# Side-chain swaps in a minibinder against a calcineurin-like phosphoesterase

A loop proline near the target's C-terminus lay surrounded by hydrophobic side chains from an 80-residue minibinder. The target was a calcineurin-like phosphoesterase domain-containing protein from Bacillota, possibly a single domain of it. All structures and binding effects came from computer models, not measurements.

Target sequence: MIFLQNDFYAADNIAICGCRGWVCPGSDEFTQHDNKIYEREMLRLEFSLSAAEKMGFERIVGMMHYPPTNDRMQNSGFTELFSKYKVEKVVYGHLHGKDGYKNGLKGVMNGVEYYLTSLDYLQCKPLQII

Starting binder: RERRVPFEIPVRLSYRGDELRIRVEFFDDNRRLVREFVLPRDDADDDASIFLFRFDGDFTLIIKTPDRIWVLTVDPRDDQ

In silico complex, binder last:
Amino acid sequence: MIFLQNDFYAADNIAICGCRGWVCPGSDEFTQHDNKIYEREMLRLEFSLSAAEKMGFERIVGMMHYPPTNDRMQNSGFTELFSKYKVEKVVYGHLHGKDGYKNGLKGVMNGVEYYLTSLDYLQCKPLQII
Amino acid sequence: RERRVPFEIPVRLSYRGDELRIRVEFFDDNRRLVREFVLPRDDADDDASIFLFRFDGDFTLIIKTPDRIWVLTVDPRDDQ
């Protein structure tokens, strides 16, 4: 079992980078406390991505628990970081149920492809991303 | 840097006709959960590797063959 915190995991020639994430700015009821957590999670993701780049990985898959955007699919510090480091694919969870799935970014944003991979969304079938 | 080397989990691969079956055991704080997944066989070469990543209460399962990556996020507390 792997915990990604400020680092990456090498899966052959692909680096797995990520952070837990948090709610993004622009969400309803977004507080100053949420912003502290959000900014801390951005730093954790940046350390993870920069560690993989420093080791010479050219192919990076991103992983988060929380969605990388708010429910209006606006750019966030997370999506900016993924684009900056030319991350190929990003997977995330957290969102469940039919009404929850609508709130997650899916498809390409700024050259990065985003996938919701929660079990109920995928109907218990692993999703091929590469 | 607070984490040590990644941990591996119990995984079994088996072939059945055109299928690759993957059996994974998840341990949470409360119990063992066993899940089986089925992939098309021609996507599962001899060198399939399986990785389990944890954030909060969820596990993200990565299944890697030489040319392909499959992903699924599982909550071990979910009995579905």

Each mutant was compared with the reference, the best design so far.

## 1. p.Trp70Thr

Computed binding went down with p.Trp70Thr in binder strand 6. The tryptophan had covered target Pro126, Leu127 and Gln128, and the mutant could not be placed reliably. Threonine was probably too small to cover this stretch.

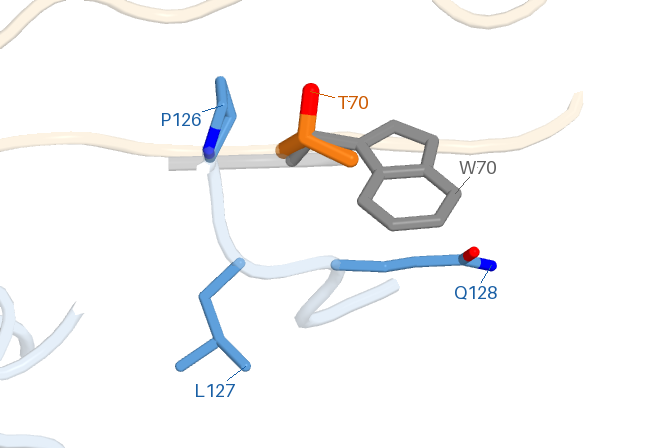
The p.Trp70Thr swap, with the old side chain gray, the new one orange, and target Pro126, Leu127 and Gln128 blue. Dashes in these pictures mark polar contacts in a single prediction; the text follows the consensus of the predictions, so the two can differ.

## 2. p.Thr73Leu

The strand 6 swap p.Thr73Leu was predicted to be harmful. Leucine kept the backbone hydrogen bonds to target Thr117 and Leu119 and reached target Gly93, but lost threonine's additional hydrogen bond to Thr117. The hydroxyl apparently mattered more than added bulk.

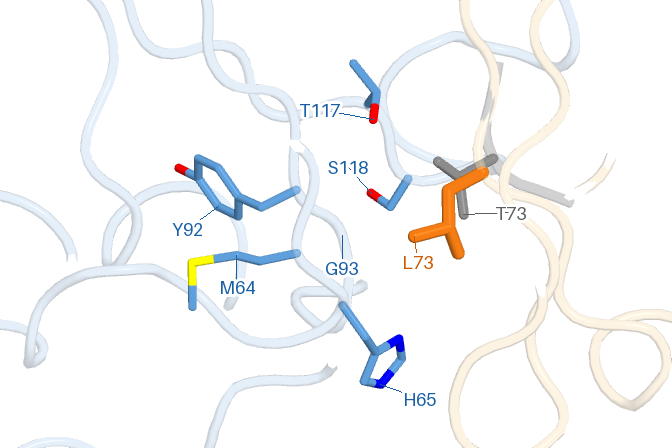
The p.Thr73Leu swap near target Gly93, Thr117 and Ser118.

## 3. p.Phe37Tyr/p.Phe53Val

The calculation disfavored p.Phe37Tyr/p.Phe53Val, in strands 3 and 4. Binder Phe37 had rested on target Pro126, and binder Phe53 among target Ile2, Leu4, Tyr9, Ile16 and Met63. No dependable complex emerged. Valine may have underfilled that hydrophobic patch, although neither swap was tested alone.

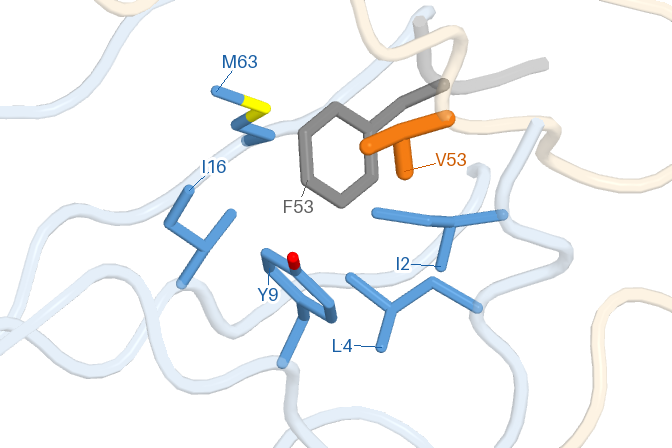
The p.Phe53Val swap among target Ile2, Leu4, Tyr9, Ile16 and Met63.

## 4. p.Asp67Asn

The loop swap p.Asp67Asn was predicted to be harmless. Both residues only grazed target Ile130, suggesting that the charge mattered little. Elsewhere, binder Asp56 lost contact with target Arg20. The swap was not kept.

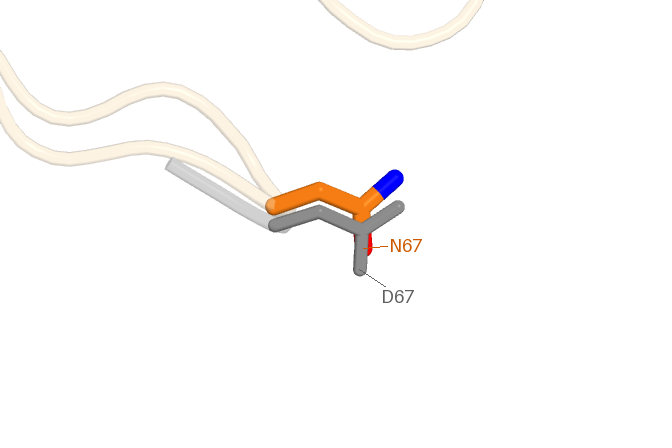
The p.Asp67Asn swap, with no target residue near enough to draw.

## 5. p.Arg68Met

In strand 6, p.Arg68Met was computed to be unfavorable. Arginine had only brushed target Gln128 and Ile130, yet the mutant's placement became uncertain. These marginal contacts did not explain the result.

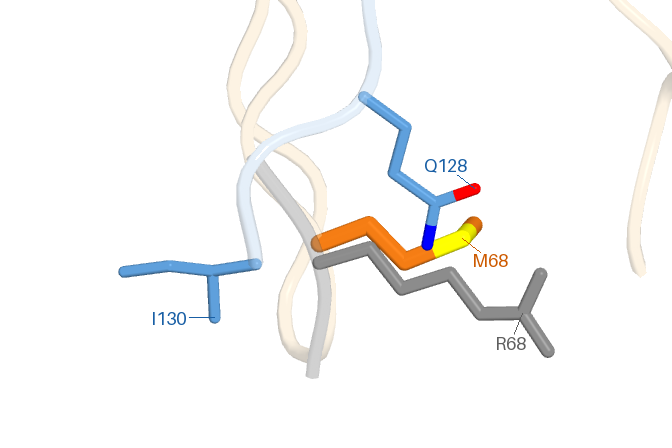
The p.Arg68Met swap beside target Gln128 and Ile130.

## 6. p.Pro6Ile/p.Ile62Val

Computed binding held about level with p.Pro6Ile/p.Ile62Val, which was not adopted. In the binder's loop, Ile6 formed a backbone hydrogen bond with target Met1, and neighboring contacts shifted. In binder strand 5, the shorter Val62 lost target Ile16 and scarcely reached target Met63. Gains and losses may have cancelled.

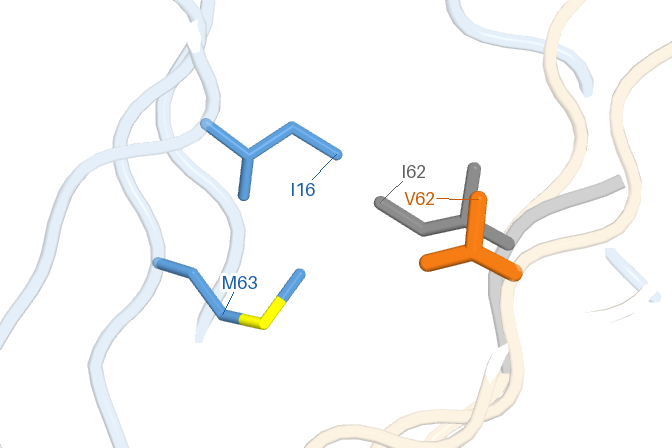
The p.Ile62Val swap facing target Ile16 and Met63.

## 7. p.Asp56Glu

The loop swap p.Asp56Glu was computed to be neutral and was set aside. The longer glutamate maintained contact with target Arg20 and added a salt bridge to it. The cost of ordering and desolvating a flexible side chain may have offset that attraction.

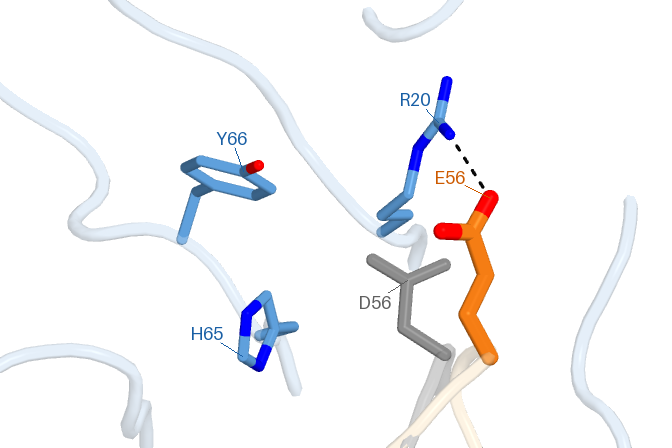
The p.Asp56Glu swap near target Arg20, His65 and Tyr66.

## 8. p.Arg68Leu/p.Thr73His

The strand 6 pair p.Arg68Leu/p.Thr73His was predicted to be harmful. It removed an arginine lying loosely by target Gln128 and Ile130 and the hydroxyl bonded to target Thr117, leaving no trustworthy binding geometry. Both positions had already responded poorly to other swaps, so either could have been responsible.

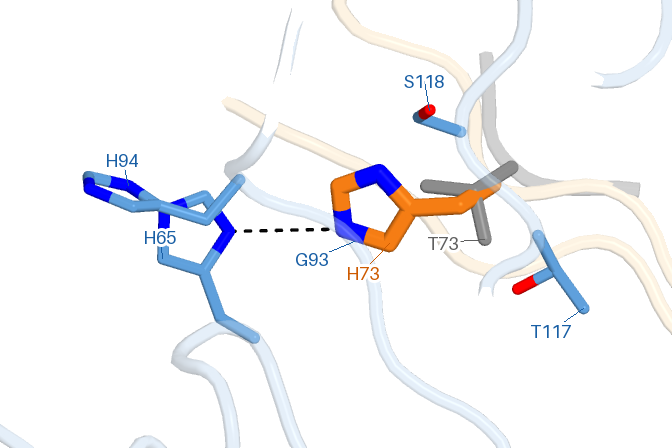
The p.Thr73His swap near target His65, His94 and Thr117.

## 9. p.Ile69Leu/p.Leu72Ile

Computed binding went up sharply with p.Ile69Leu/p.Leu72Ile in strand 6, and this mutant became the reference. Binder Leu69 preserved the packing and backbone hydrogen bonds with target Ile129 and Ile130. Binder Ile72 retained target Leu119, Leu122 and Pro126 while also reaching Cys124 and Lys125.

Isoleucine branches closer to the backbone than leucine, which may have suited the contour of this target helix and loop. The new contacts pointed to position 72, but neither swap was isolated, so the gain belonged to the pair.

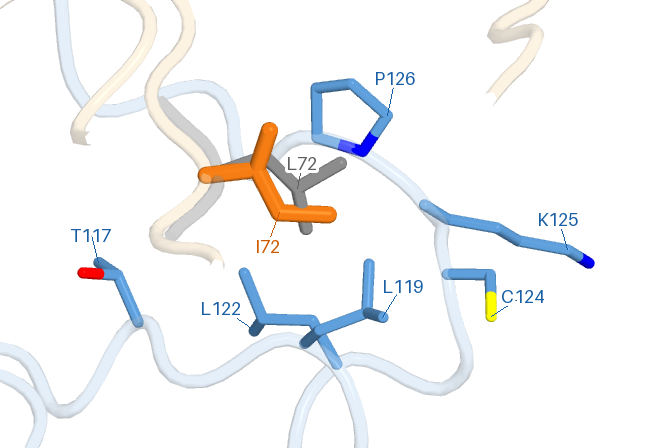
The p.Leu72Ile swap against target Leu119, Leu122, Cys124, Lys125 and Pro126.

## 10. p.Asp58Asn

In strand 5, p.Asp58Asn was predicted to be harmless but was not carried forward. Asparagine reproduced aspartate's packing and hydrogen bond with target His65, suggesting that this contact needed no negative charge.

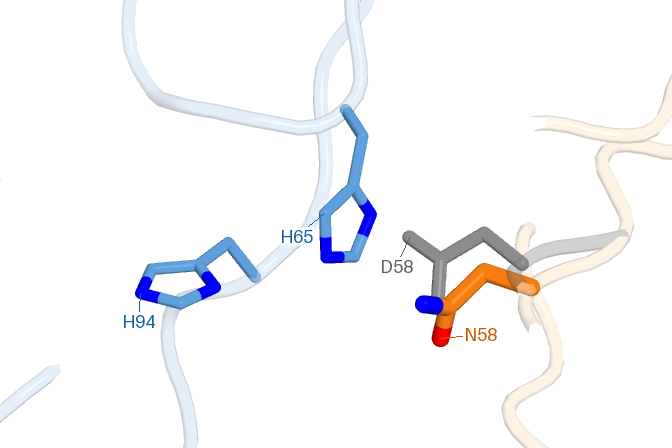
The p.Asp58Asn swap beside target His65 and His94.

## 11. p.Arg35Met/p.Arg54Leu

The mutant p.Arg35Met/p.Arg54Leu, in strands 3 and 4, was disfavored by the calculation. Binder Met35 met target Leu119 more fully than arginine had, and binder Leu54 kept the contacts with target Met1, Ile2 and Phe3. However, binder Phe59 lost target Met1, and binder Lys64 lost target Ala11. These indirect losses, or the removal of positive charge, may have outweighed the added packing.

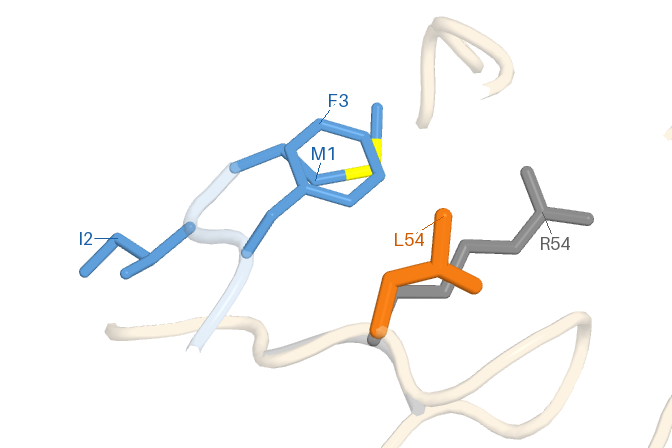
The p.Arg54Leu swap along target Met1, Ile2 and Phe3.

## 12. p.Asp58Thr

Computed binding was essentially unchanged by p.Asp58Thr, and the reference stood. Threonine also lay against target His65 and hydrogen-bonded to it, so this strand 5 position seemed to accept various small polar residues.

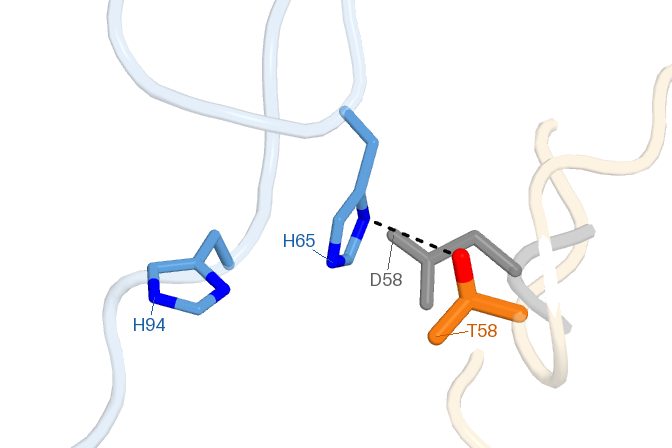
The p.Asp58Thr swap beside target His65 and His94.

## 13. p.Phe7Met/p.Ile9Met

The loop pair p.Phe7Met/p.Ile9Met was predicted to be neutral and was not retained. Both original residues had touched target Met1; binder Met7 still did, whereas binder Met9 had no stable partner. Packing around the target's N-terminal residue appeared forgiving.

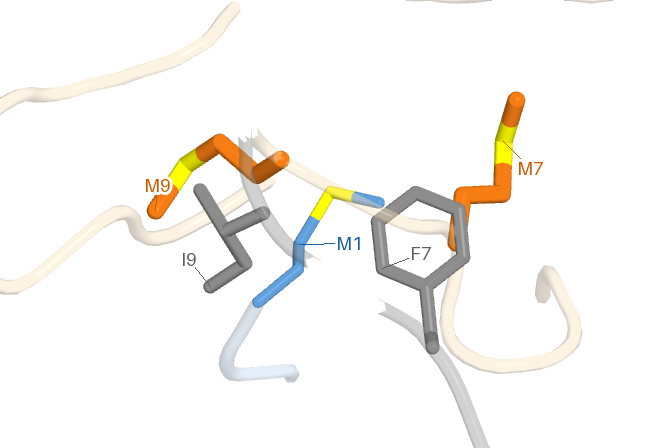
The p.Phe7Met/p.Ile9Met swaps near target Met1, with the old binder overlaid on the new pose.

## 14. p.Ile63Phe

The calculation neither favored nor disfavored p.Ile63Phe in strand 5, so isoleucine stayed. Either side chain leaned on target Pro126, and the larger ring found no further partner. Target Met1 meanwhile exchanged contact with binder Phe7 for binder Leu52.

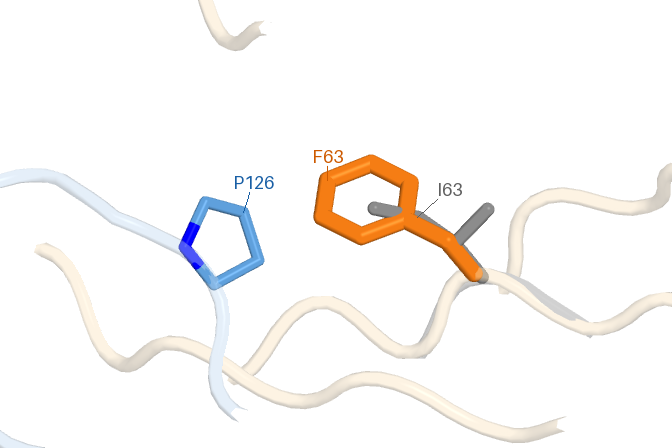
The p.Ile63Phe swap next to target Pro126.

## 15. p.Phe37Trp/p.Ile72Glu

Computed binding went down steeply with p.Phe37Trp/p.Ile72Glu, in strands 3 and 6. Both original residues had contacted target Leu119 and Pro126, with isoleucine also spanning Leu122, Cys124 and Lys125. The mutant lacked a reliable placement. Burying a carboxylate on this largely nonpolar surface was plausibly costly, though the bulky tryptophan could also have interfered.

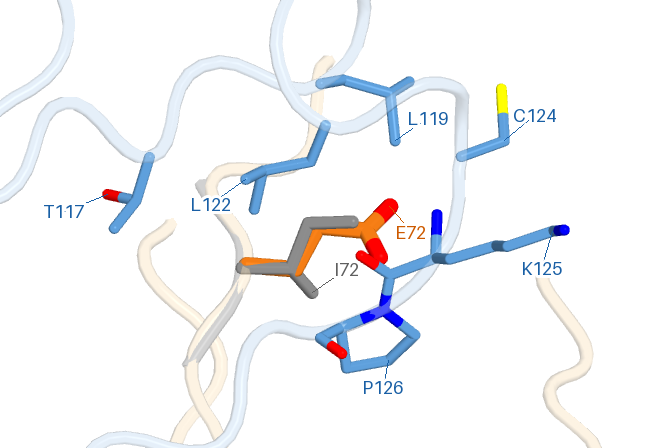
The p.Ile72Glu swap near target Leu119, Leu122 and Pro126.

## 16. p.Lys64Arg/p.Val71Arg

In strands 5 and 6, p.Lys64Arg/p.Val71Arg was computed to be strongly unfavorable. Binder Lys64 had touched target Ala11 and formed a salt bridge with target Asp12, while binder Val71 nestled against target Val91, Thr117 and Ile129. The new complex was too uncertain to interpret. Arginine conserved the charge at 64 but introduced charge and bulk at 71, the likelier though unproven cause.

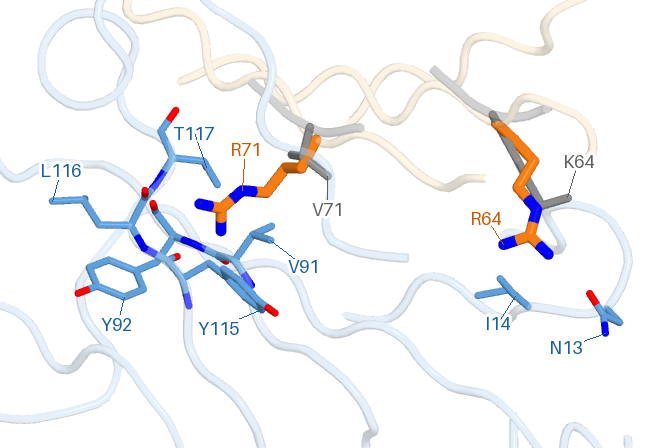
The p.Lys64Arg/p.Val71Arg mutant overlaid on the earlier pose, near target Ile14, Val91 and Thr117.

## 17. p.Phe37Leu

The strand 3 swap p.Phe37Leu was predicted to be harmful. Phenylalanine had bridged target Leu119 and Pro126 in the reference, whereas leucine reached only the proline. The broader ring probably filled this space better.

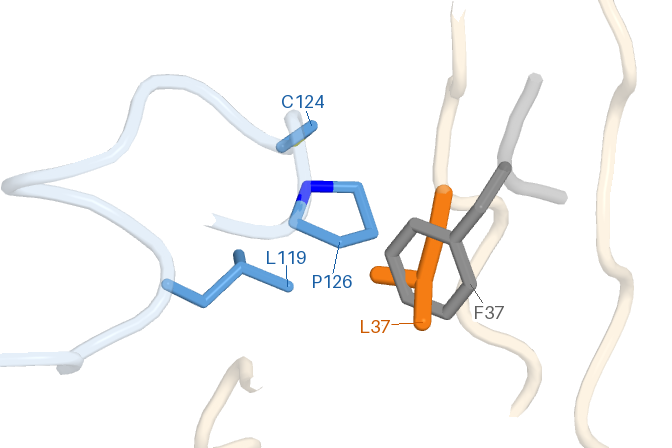
The p.Phe37Leu swap facing target Leu119, Cys124 and Pro126.

## 18. p.Asp78Ser

The loop swap p.Asp78Ser was predicted to be helpful and joined the reference. Aspartate had lain against target His96 and hydrogen-bonded to it, while serine hardly reached it. Binder Asp56 also lost a salt bridge that it had made with target Arg20 in the preceding reference. These losses did not explain the improvement, although reduced repulsion within the binder's acidic tail was one possibility.

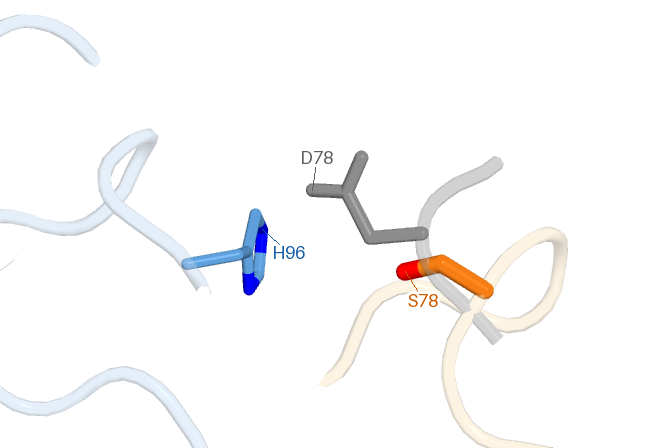
The p.Asp78Ser swap beside target His96.

## 19. p.Phe53His/p.Trp70Gln

The calculation disfavored p.Phe53His/p.Trp70Gln, in strands 4 and 6. Binder His53 gained a hydrogen bond to target Tyr9 but lost target Ile2, Leu4 and Ile16, while binder Gln70 lost target Pro126. Among other shifts, binder Leu52 gave up its backbone bond to target Ile2, and binder Asp56 regained its salt bridge. The polar gains apparently could not replace aromatic packing, though each swap's share remained unresolved.

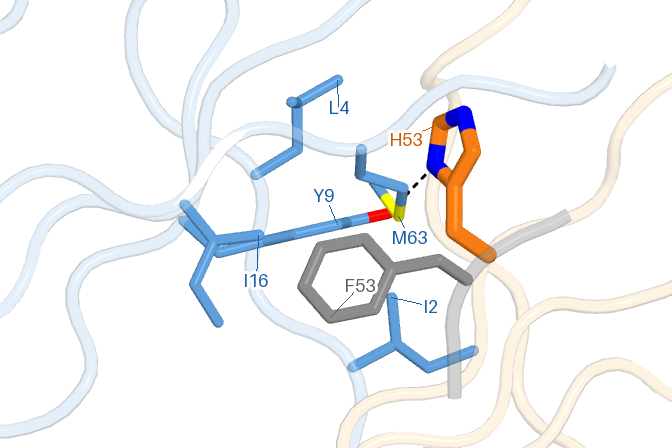
The p.Phe53His swap among target Ile2, Leu4, Tyr9, Ile16 and Met63.

## Final design

The best design carried p.Ile69Leu/p.Leu72Ile/p.Asp78Ser. The calculation strongly favored it over the starting binder, and its interface was modelled with confidence.

Final binder: RERRVPFEIPVRLSYRGDELRIRVEFFDDNRRLVREFVLPRDDADDDASIFLFRFDGDFTLIIKTPDRLWVITVDPRSDQ

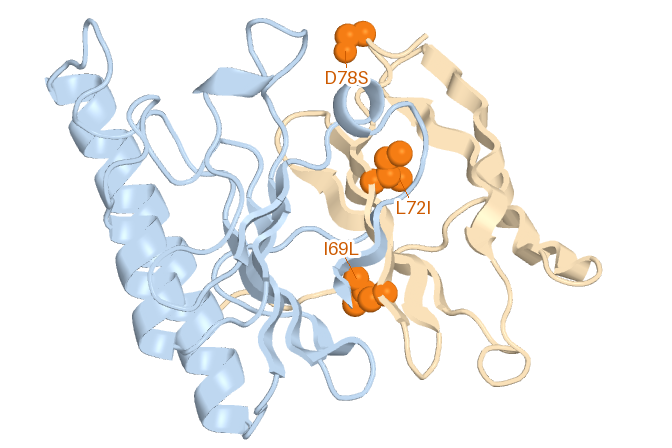
The final complex, with the target pale blue, the binder pale orange and the changed side chains as orange spheres.

## What the target wanted from a binder

The predictions favored hydrophobic packing around two backbone pairings: binder strand 4 with target Ile2, and strand 6 with the target's C-terminal region. Binder Phe51, Phe53 and Phe55 covered the surface running from target Tyr9 to His65, while binder Phe37 and Trp70 supplied broad rings at target Pro126. In strand 6, the preferred combination was Leu69 with Ile72, alongside a compact Val71 and the hydroxyl of Thr73.

Elsewhere on the binder, any small polar residue tried at 58 sufficed, and the calculation preferred Arg68 and Ser78 for reasons the contacts left unclear. It disfavored shrinking the rings at 37 or 70, enlarging 73, or replacing Arg35 and Arg54 together with nonpolar residues, as well as mutants that included a smaller or polar residue at 53 or a charge at 71 or 72.